# Mutating a minibinder against a STAS domain-containing protein

The target is a STAS domain-containing protein, with this sequence: MKVKIDTKEKFYVITLMEPFLSDNLAADLTQLVTKFLHEEISNVVLKMGEVESVEDKAAEELAQLQQVFYEKNASFVICGLKPSIEQKLDEMGLLEEMNITPSESEAWDIIQMEEIERELMDDNNENL

The starting minibinder is: PSVAELRAMLERIIAILQGIAQRVGPRHYGKFLRVLRLTLSHAQQFDDLRRELEAMIRDVESR

Predicted structure:
């Protein structure tokens, strides 16, 4: 699996450099991405701008990664999706449970919003 | 959280909304509303902050 990994201050950027996200490749990608949940920085942005097509089970695995990260108090955001892939995810009913943004800049905005949410949910003192 | 922390969170939310809302469209407005409402639930006793949050929620809902 061809990937490029960049480390930012608050998140990793994984660029998937494969034109076809098959079900087998999605399993390898899931294994790679979830390893970051054990790191000091656990937020991940997946750049999929080079991906031309995605198999159905692979699309479902991408959506599940959002839930896996959310349950571990981390953020997972996908950016750069080609319009045909975004449309496929929408038709499968998966977009509403996913964090999809045009670029890394908007992905960072989503991560920041989720960090605010996590800070507020960790506070057991609702009244000061 | 303290009133200072809640105000800092609101300022972060405003900056994010200004950056993302016009580029991504309404897809993420539900997330912004959820976080704004969660922030508001912590700010009920701080009149100025509460009013500001209520106004921001109305603004996002009108988009």
């Amino acid at each position: 699996m061809k990937v490029k990994i960049d480390t930012k201050e608050k998140f990793y950027v994984i660029t998937l450099m494969e034109p076809f996200l098959s079900d087998n490749l999605a399993a390898d990608l899931t294994q790679l991405v979830t390893k970051f949940l054990h790191e000091e920085i656990s937020n991940v942005v997946l750049k999929m701008g080079e991906v031309e097509s995605v198999e159905d089970k692979a699309a479902e695995e991408l959506a599940q990664l959002q839930q896996v990260f959310y349950e571990k108090n981390a953020s997972f955001v996908i950016c750069g999706l080609k319009p045909s892939i975004e449309q496929k995810l929408d038709e499968m009913g998966l977009l509403e449970e996913m964090n999809i943004t045009p670029s890394e800049s908007e992905a960072w905005d989503i991560i920041q919003m989720e960090e605010i949410e996590r800070e507020l949910m960790d506070d057991n003192n609702e009244n000061l | 959280p303290s009133v200072a922390e809640l105000r800092a969170m609101l300022e972060r939310i405003i900056a994010i909304l200004q950056g993302i809302a016009q580029r991504v469209g309404p897809r993420h407005y539900g997330k912004f509303l959820r976080v704004l409402r969660l922030t508001l639930s912590h700010a009920q006793q701080f009149d100025d902050l509460r009013r500001e949050l209520e106004a921001m929620i109305r603004d996002v809902e009108s988009r």

All structures and binding effects here are computed predictions, and none is an experimental measurement.

1. True or false: would A15P, at a binder position in helix 1 with no lasting target contact, boost predicted affinity? True, it goes up. The proline makes no steady contact either, and binder M9 loses touch with target E119, so the contacts do not explain the gain. Proline usually disturbs a helix, and might subtly reshape this one. The mutant becomes the current lead.

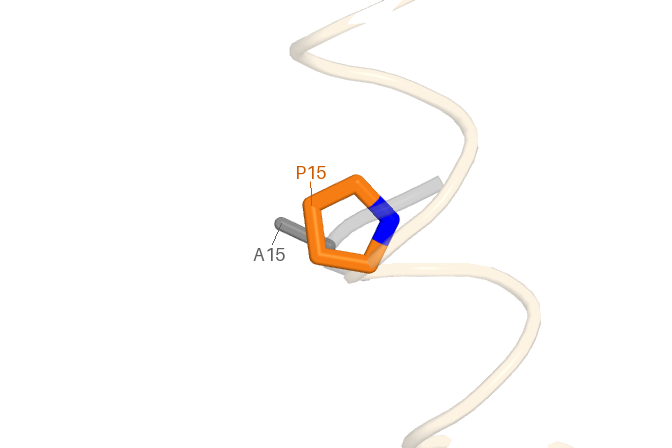
A15P, with no target residue close enough to draw; close-ups show the old side chain in gray, the new one in orange and target residues in blue. These views use one predicted model apiece and draw its polar contacts as dashes; the discussion ignores those that don't recur across predictions.

2. What is the impact of V3E, which puts a charge on a helix 1 position that sits clear of the target? Predicted binding strength is essentially unaffected. The glutamate finds no steady partner, which probably explains why the change matters so little. The current lead keeps V3.

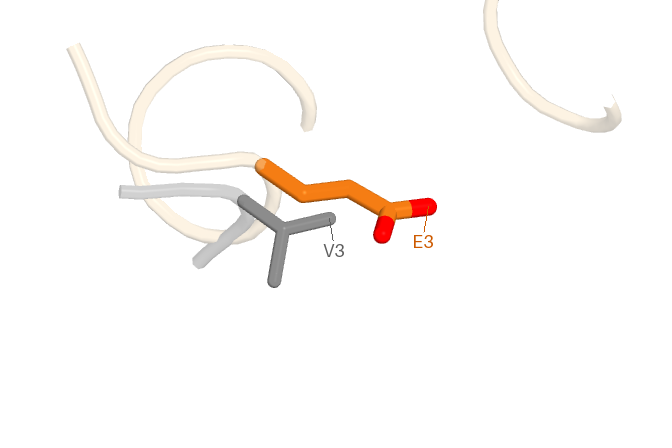
V3E, with no target residue near enough to show.

3. How should H28R rank against the current lead, whose loop histidine touches target N99 and I110 and hydrogen-bonds to the backbone of target I100? Far below it in predicted binding. The mutant cannot be placed on the target with confidence, so its contacts are unknown. A long, charged arginine may not fit where the compact ring sits, and H28 stays.

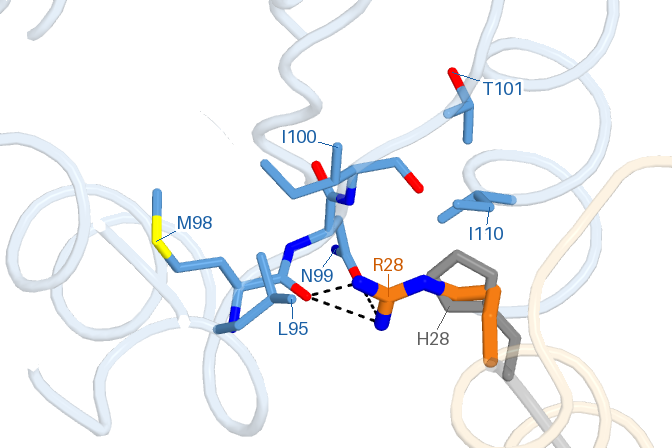
H28R, shown with target residues including N99, I100 and I110.

4. Is it true that V24I, enlarging a binder loop residue that rests against target P102 and E106, would raise affinity? No, predicted affinity goes down. Isoleucine keeps E106 but trades P102 for target T101, while binder I13 loses target M113 and binder I20 loses E106. Even one extra carbon may be enough to nudge helix 1 out of place. The mutation is dropped.

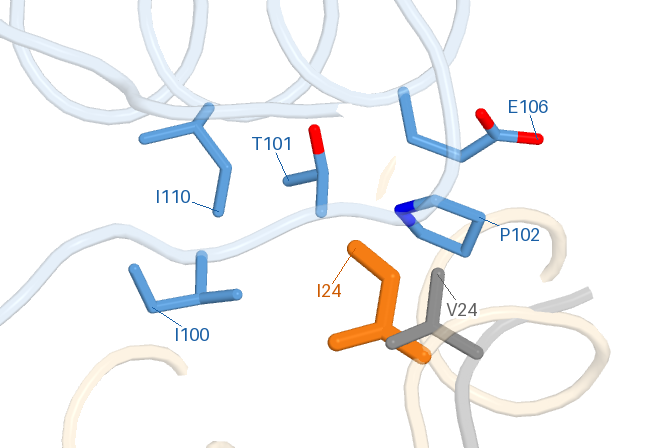
V24I beside target T101, P102, E106 and their neighbors.

5. What does R12P+K31Y+F32P do to binding? In helix 1, binder R12 touches target I116 and forms a salt bridge with E119. In helix 2, binder K31 hydrogen-bonds to target N99, lies along I110 and M113 and pairs with E114, while binder F32 rests on M113. Predicted binding strength falls sharply. The pose shifts, binder P12 has no steady contact, and binder P32 still meets M113. Binder Y31 touches target M113 and E114 and hydrogen-bonds to E117. Lost salt bridges and prolines in both helices are plausible causes, but their effects cannot be separated. None of the mutations is kept.

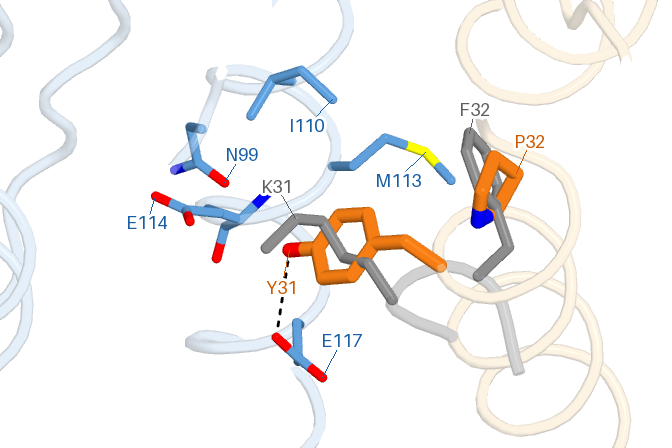
K31Y and F32P with target N99, I110, M113, E114 and E117.

6. Where should V24W rank, with tryptophan replacing the loop valine next to target P102 and E106? Far below the current lead in modelled binding. The ring reaches target T101, E106 and I110, but binder R12, I16 and I20 lose their respective links to target E119, Q112 and E106. Together with V24I, this suggests a tight space where more bulk costs more. Valine stays.

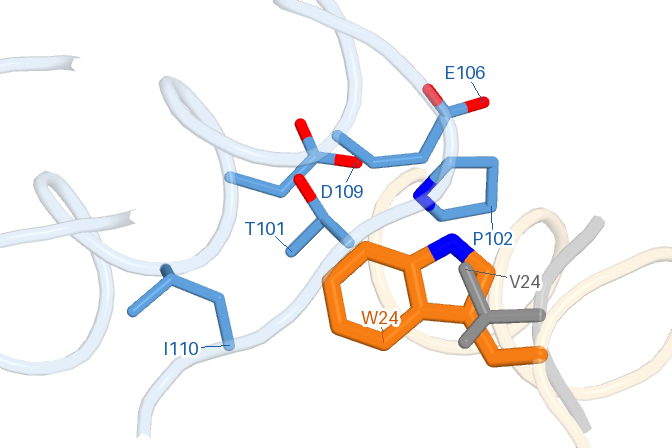
V24W among target T101, P102, E106, D109 and I110.

7. True or false: would R34Y, replacing the helix 2 arginine that forms a salt bridge with target E117, improve affinity? False; predicted affinity drops. Tyrosine lies against E117 without complementing its charge, and binder V35 and H42 lose contact with target E117 and D123, respectively. A positive side chain seems to suit this acidic spot better, and the current lead keeps R34.

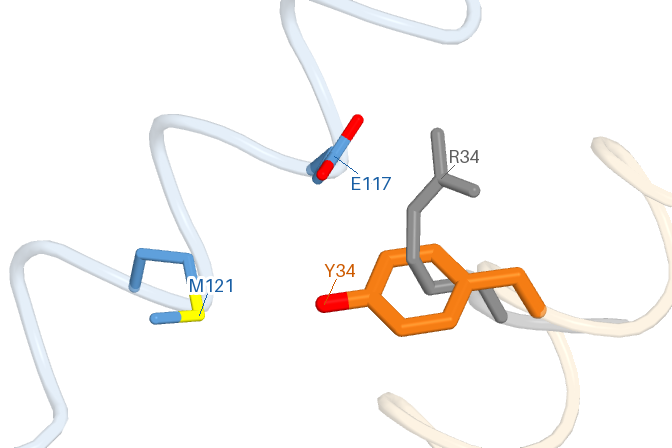
R34Y with target E117 and M121.

8. How is binding affected by F32D, at the helix 2 phenylalanine that leans on target M113? Its computed strength decreases greatly. Aspartate only grazes M113, and binder I20, H28 and H42 lose their respective contacts with target E106, I110 and D123. A short, charged group is probably a poor substitute for a hydrophobic ring beside methionine. F32 is retained.

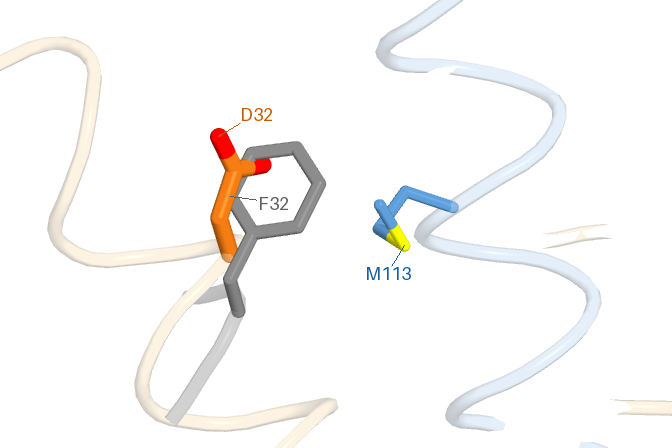
F32D next to target M113.

9. How should R23W rank, given that this helix 1 arginine forms salt bridges with target E106 and D109? Above the current lead in predicted binding. Tryptophan merely brushes those acids, but contacts rearrange along the helix. Binder M9 gains target E119, binder I13 trades target M113 for L120, binder I16 trades target D109 for I116, and binder R12 leaves I116. The benefit may come from this repacking more than from the ring's own contacts. The current lead is now A15P+R23W.

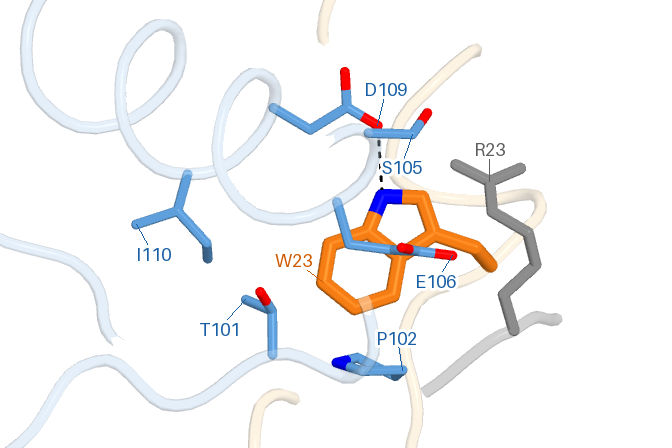
R23W with nearby target residues, including E106 and D109.

10. Is it true that P1M, changing the binder's first residue where it touches target D123 and L128, would boost affinity? No, predicted affinity falls steeply. Methionine keeps D123 but not L128. Binder I13 loses target L120, and binder I16 and L17 lose target I116, although other helix 1 contacts form. The change at the tip may unsettle the packing farther along, and the mutant is set aside.

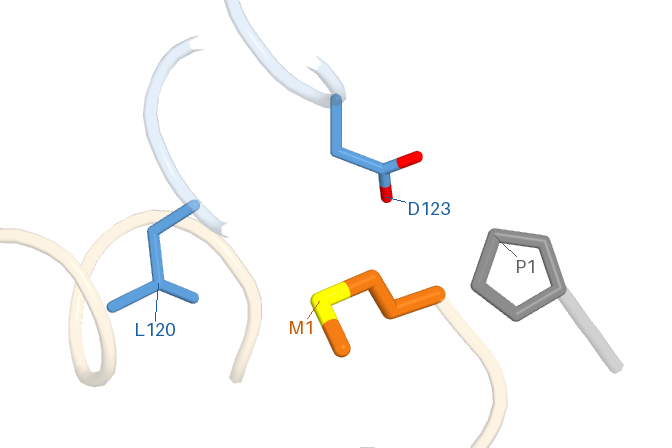
P1M near target L120 and D123, with the old binder laid onto the new pose.

11. What is the effect of H28N, at the binder loop histidine that hydrogen-bonds to the backbone of target I100? Predicted binding is much weaker. Asparagine preserves that bond, yet the pose shifts and helix 1 rearranges its contacts. Since arginine also fares badly here, the shape of the histidine ring may matter beyond its ability to make a hydrogen bond. H28 remains.

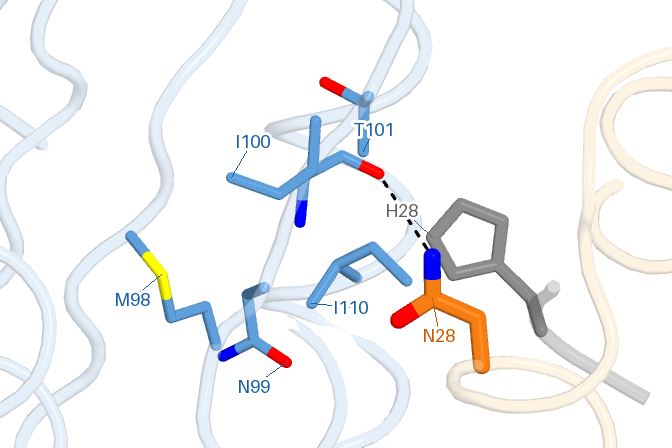
H28N with target M98, N99, I100, T101 and I110.

12. Where does P1Y+I20K+K31Y stand against the current lead? Binder P1 touches target D123 and L128, binder I20 lies against target D109 and M113, and binder K31 engages target N99, M113 and E114. The mutant ranks far lower in predicted binding. In a shifted pose, binder Y1 hydrogen-bonds to the backbone of target E119, binder K20 pairs with target D109, and binder Y31 bonds to the target backbone at M113 and E114. These polar links may not repay the loss of I20's hydrophobic contact and K31's salt bridge, though no single mutation can be blamed. All are discarded.

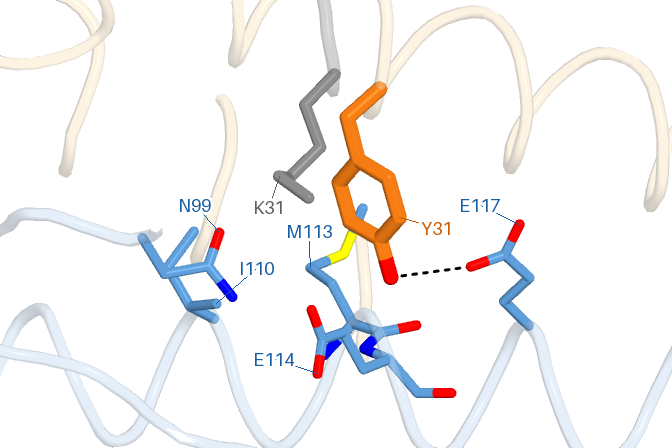
K31Y with target N99, I110, M113, E114 and E117.

13. True or false: would P1M+L6E+W23R increase affinity? Binder P1 sits against target D123 and L128, binder L6 in helix 1 has no steady partner, and binder W23 skims target E106 and D109. True, predicted affinity rises. The restored R23 forms a salt bridge with D109, while binder M1 hardly reaches D123 and binder E6 puts a like charge near it. The salt bridge may help, but the contacts do not readily explain the result: P1M alone was harmful, and W23R undoes an earlier gain. The effects appear to depend on one another. All three are carried forward, making the current lead P1M+L6E+A15P.

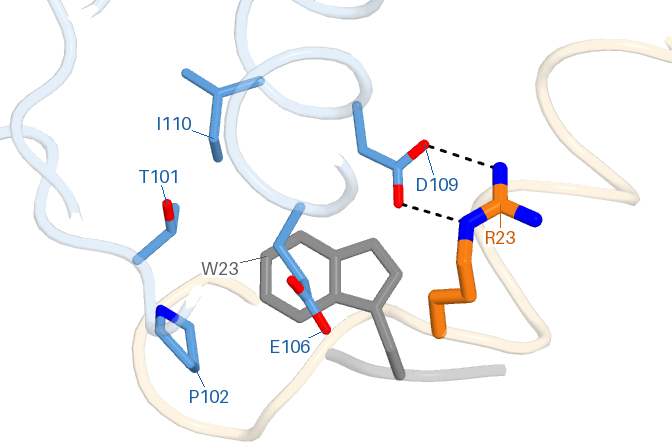
W23R with target T101, P102, E106, D109 and I110.

14. What impact does R12K have, at the helix 1 arginine paired with target E119? Modelled binding strength is about the same. Lysine keeps the positive charge but makes no lasting target contact. The salt bridge therefore seems to contribute little, as is common for charge pairs exposed to water. The current lead is unchanged.

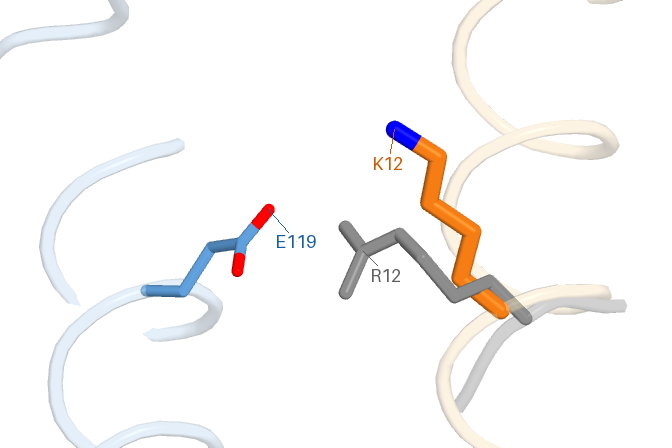
R12K with target E119.

15. How should Q22E rank, when this helix 1 glutamine has no regular contact with the target? Level with the current lead in predicted binding. Glutamate also stays out of the interface, probably too far from the target's acidic residues for its charge to matter. Q22 is kept.

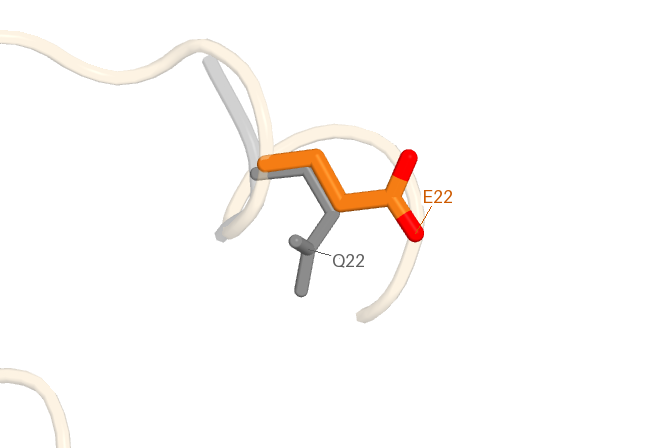
Q22E, with no target residue within drawing range.

16. Is it true that L17F+R27Y+F32H would strengthen binding? Binder L17 in helix 1 touches target I116, binder R27 in the loop pairs with target E86 and rests on L95, and binder F32 meets target M113. No, predicted affinity goes far down. Binder F17 reaches both M113 and I116, and binder H32 still meets M113, but binder Y27 makes only glancing contact with target E86 and I100. The missing salt bridge or the more polar residue at position 32 could be responsible, as could the bulk at 17. The set is not adopted.

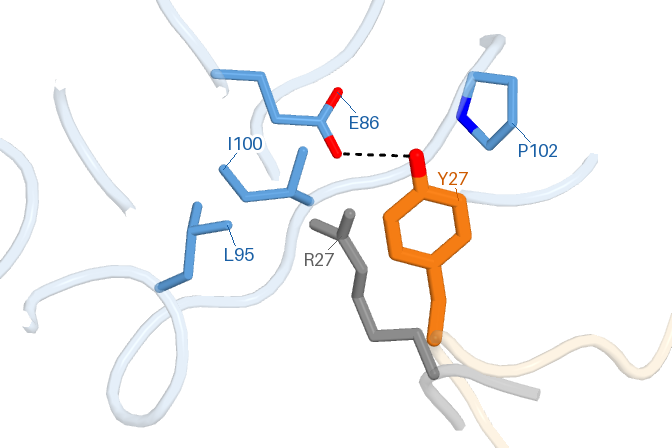
R27Y with target E86, L95, I100 and P102.

17. What does H42R do, replacing a helix 2 histidine that touches target L120 and D123 and hydrogen-bonds to the L120 backbone? It leaves predicted binding strength roughly unchanged. Arginine keeps the backbone bond and adds a salt bridge to D123, and binder E6 no longer sits close to that acid. Reduced packing against L120 may offset these apparent gains. The current lead keeps H42.

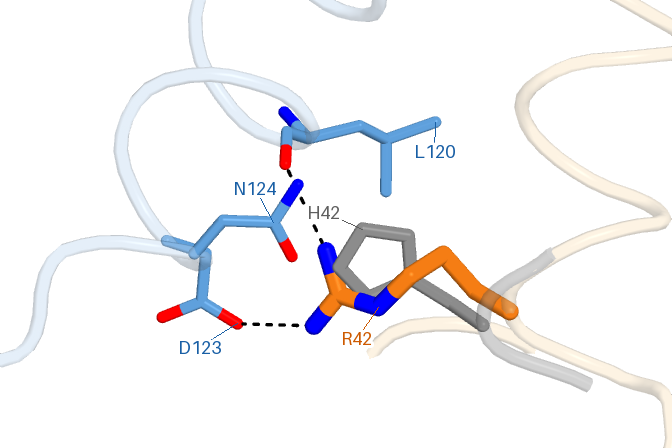
H42R with target L120, D123 and N124.

18. Where should M9F+I20N+H42M rank? Binder M9 lies against target E119 and L120, binder I20 against target D109 and M113, and binder H42 against target L120 and D123. It falls below the current lead in computed binding. Binder F9 keeps the same partners, binder N20 adds hydrogen bonds to target D109 and Q112, and binder M42 touches L120 without the backbone bond. Binder I13 and L38 both lose L120. Poorer hydrophobic packing may outweigh the new bonds, though the mutations' separate roles are unresolved. None is carried forward.

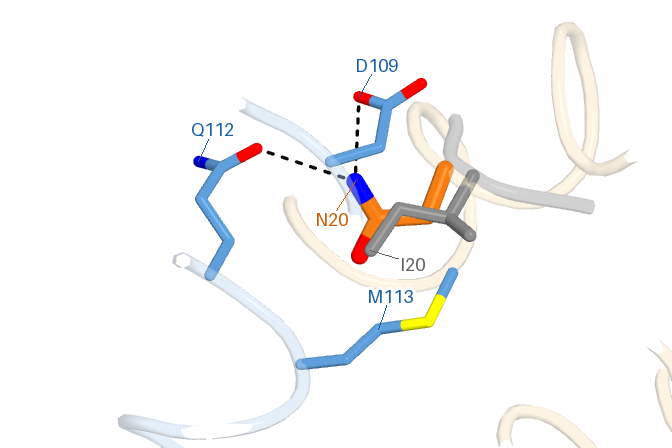
I20N with target D109, Q112 and M113.

19. True or false: would H42F boost affinity, putting phenylalanine in place of the binder histidine that bonds to the target's L120 backbone and touches D123? False; predicted affinity stays about level. The new ring rests against target L120 and N124 with no hydrogen bond, and binder E6 is no longer near D123. The backbone bond seems dispensable when other contacts can stand in for it. The current lead stays as it is.

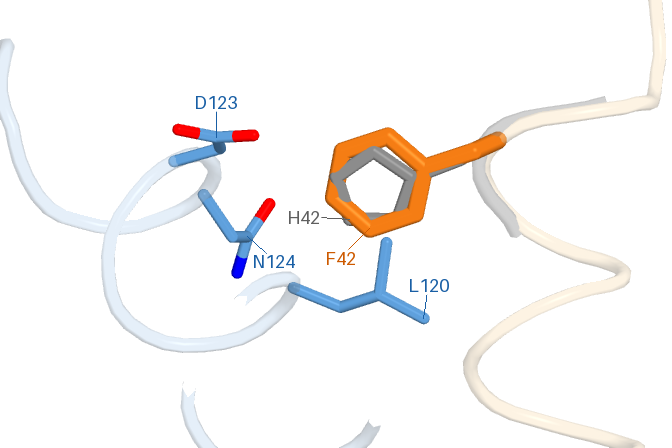
H42F with target L120, D123 and N124.

The best design overall is mutant 13, which differs from the start by P1M+L6E+A15P. It has a confidently modelled interface and ranks far above the starting design in predicted binding.

Its sequence is: MSVAEERAMLERIIPILQGIAQRVGPRHYGKFLRVLRLTLSHAQQFDDLRRELEAMIRDVESR

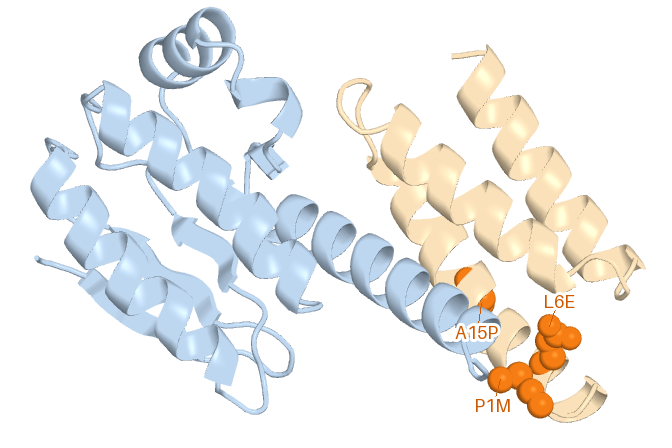
The final complex, with the target in pale blue, the binder in pale orange and side chains that differ from the start as orange spheres.

So what does this target want from a binder? The predictions favor a hydrophobic face laid along target M113, I116, L120 and M121. Binder M9, I13, I16, L17 and I20 supply it from helix 1, and F32, V35 and L38 from helix 2. Of these, only F32 was changed alone, and its ring is strongly preferred to aspartate.

Around that face, the predictions favor positive side chains opposite the target's acids: binder R23, R27, K31 and R34 meet target D109, E86, E114 and E117, respectively. The evidence is cleanest for R34, while position 23 can also take tryptophan. In the binder's loop, the preference is for a small valine at 24 and histidine at 28. There is more freedom at binder position 42, which accepts arginine or phenylalanine, at 12, which accepts lysine, and at 3 and 22, which accept glutamate.

The predictions argue against adding bulk at binder position 24, replacing H28, putting an acid at 32 or giving up the charge at 34. Extra hydrogen bonds and salt bridges do not guarantee a gain. The retained mutations all lie at the edge of the interface or outside it, so the favored approach is to preserve the hydrophobic face and the loop while varying their surroundings, judging each combination as a whole.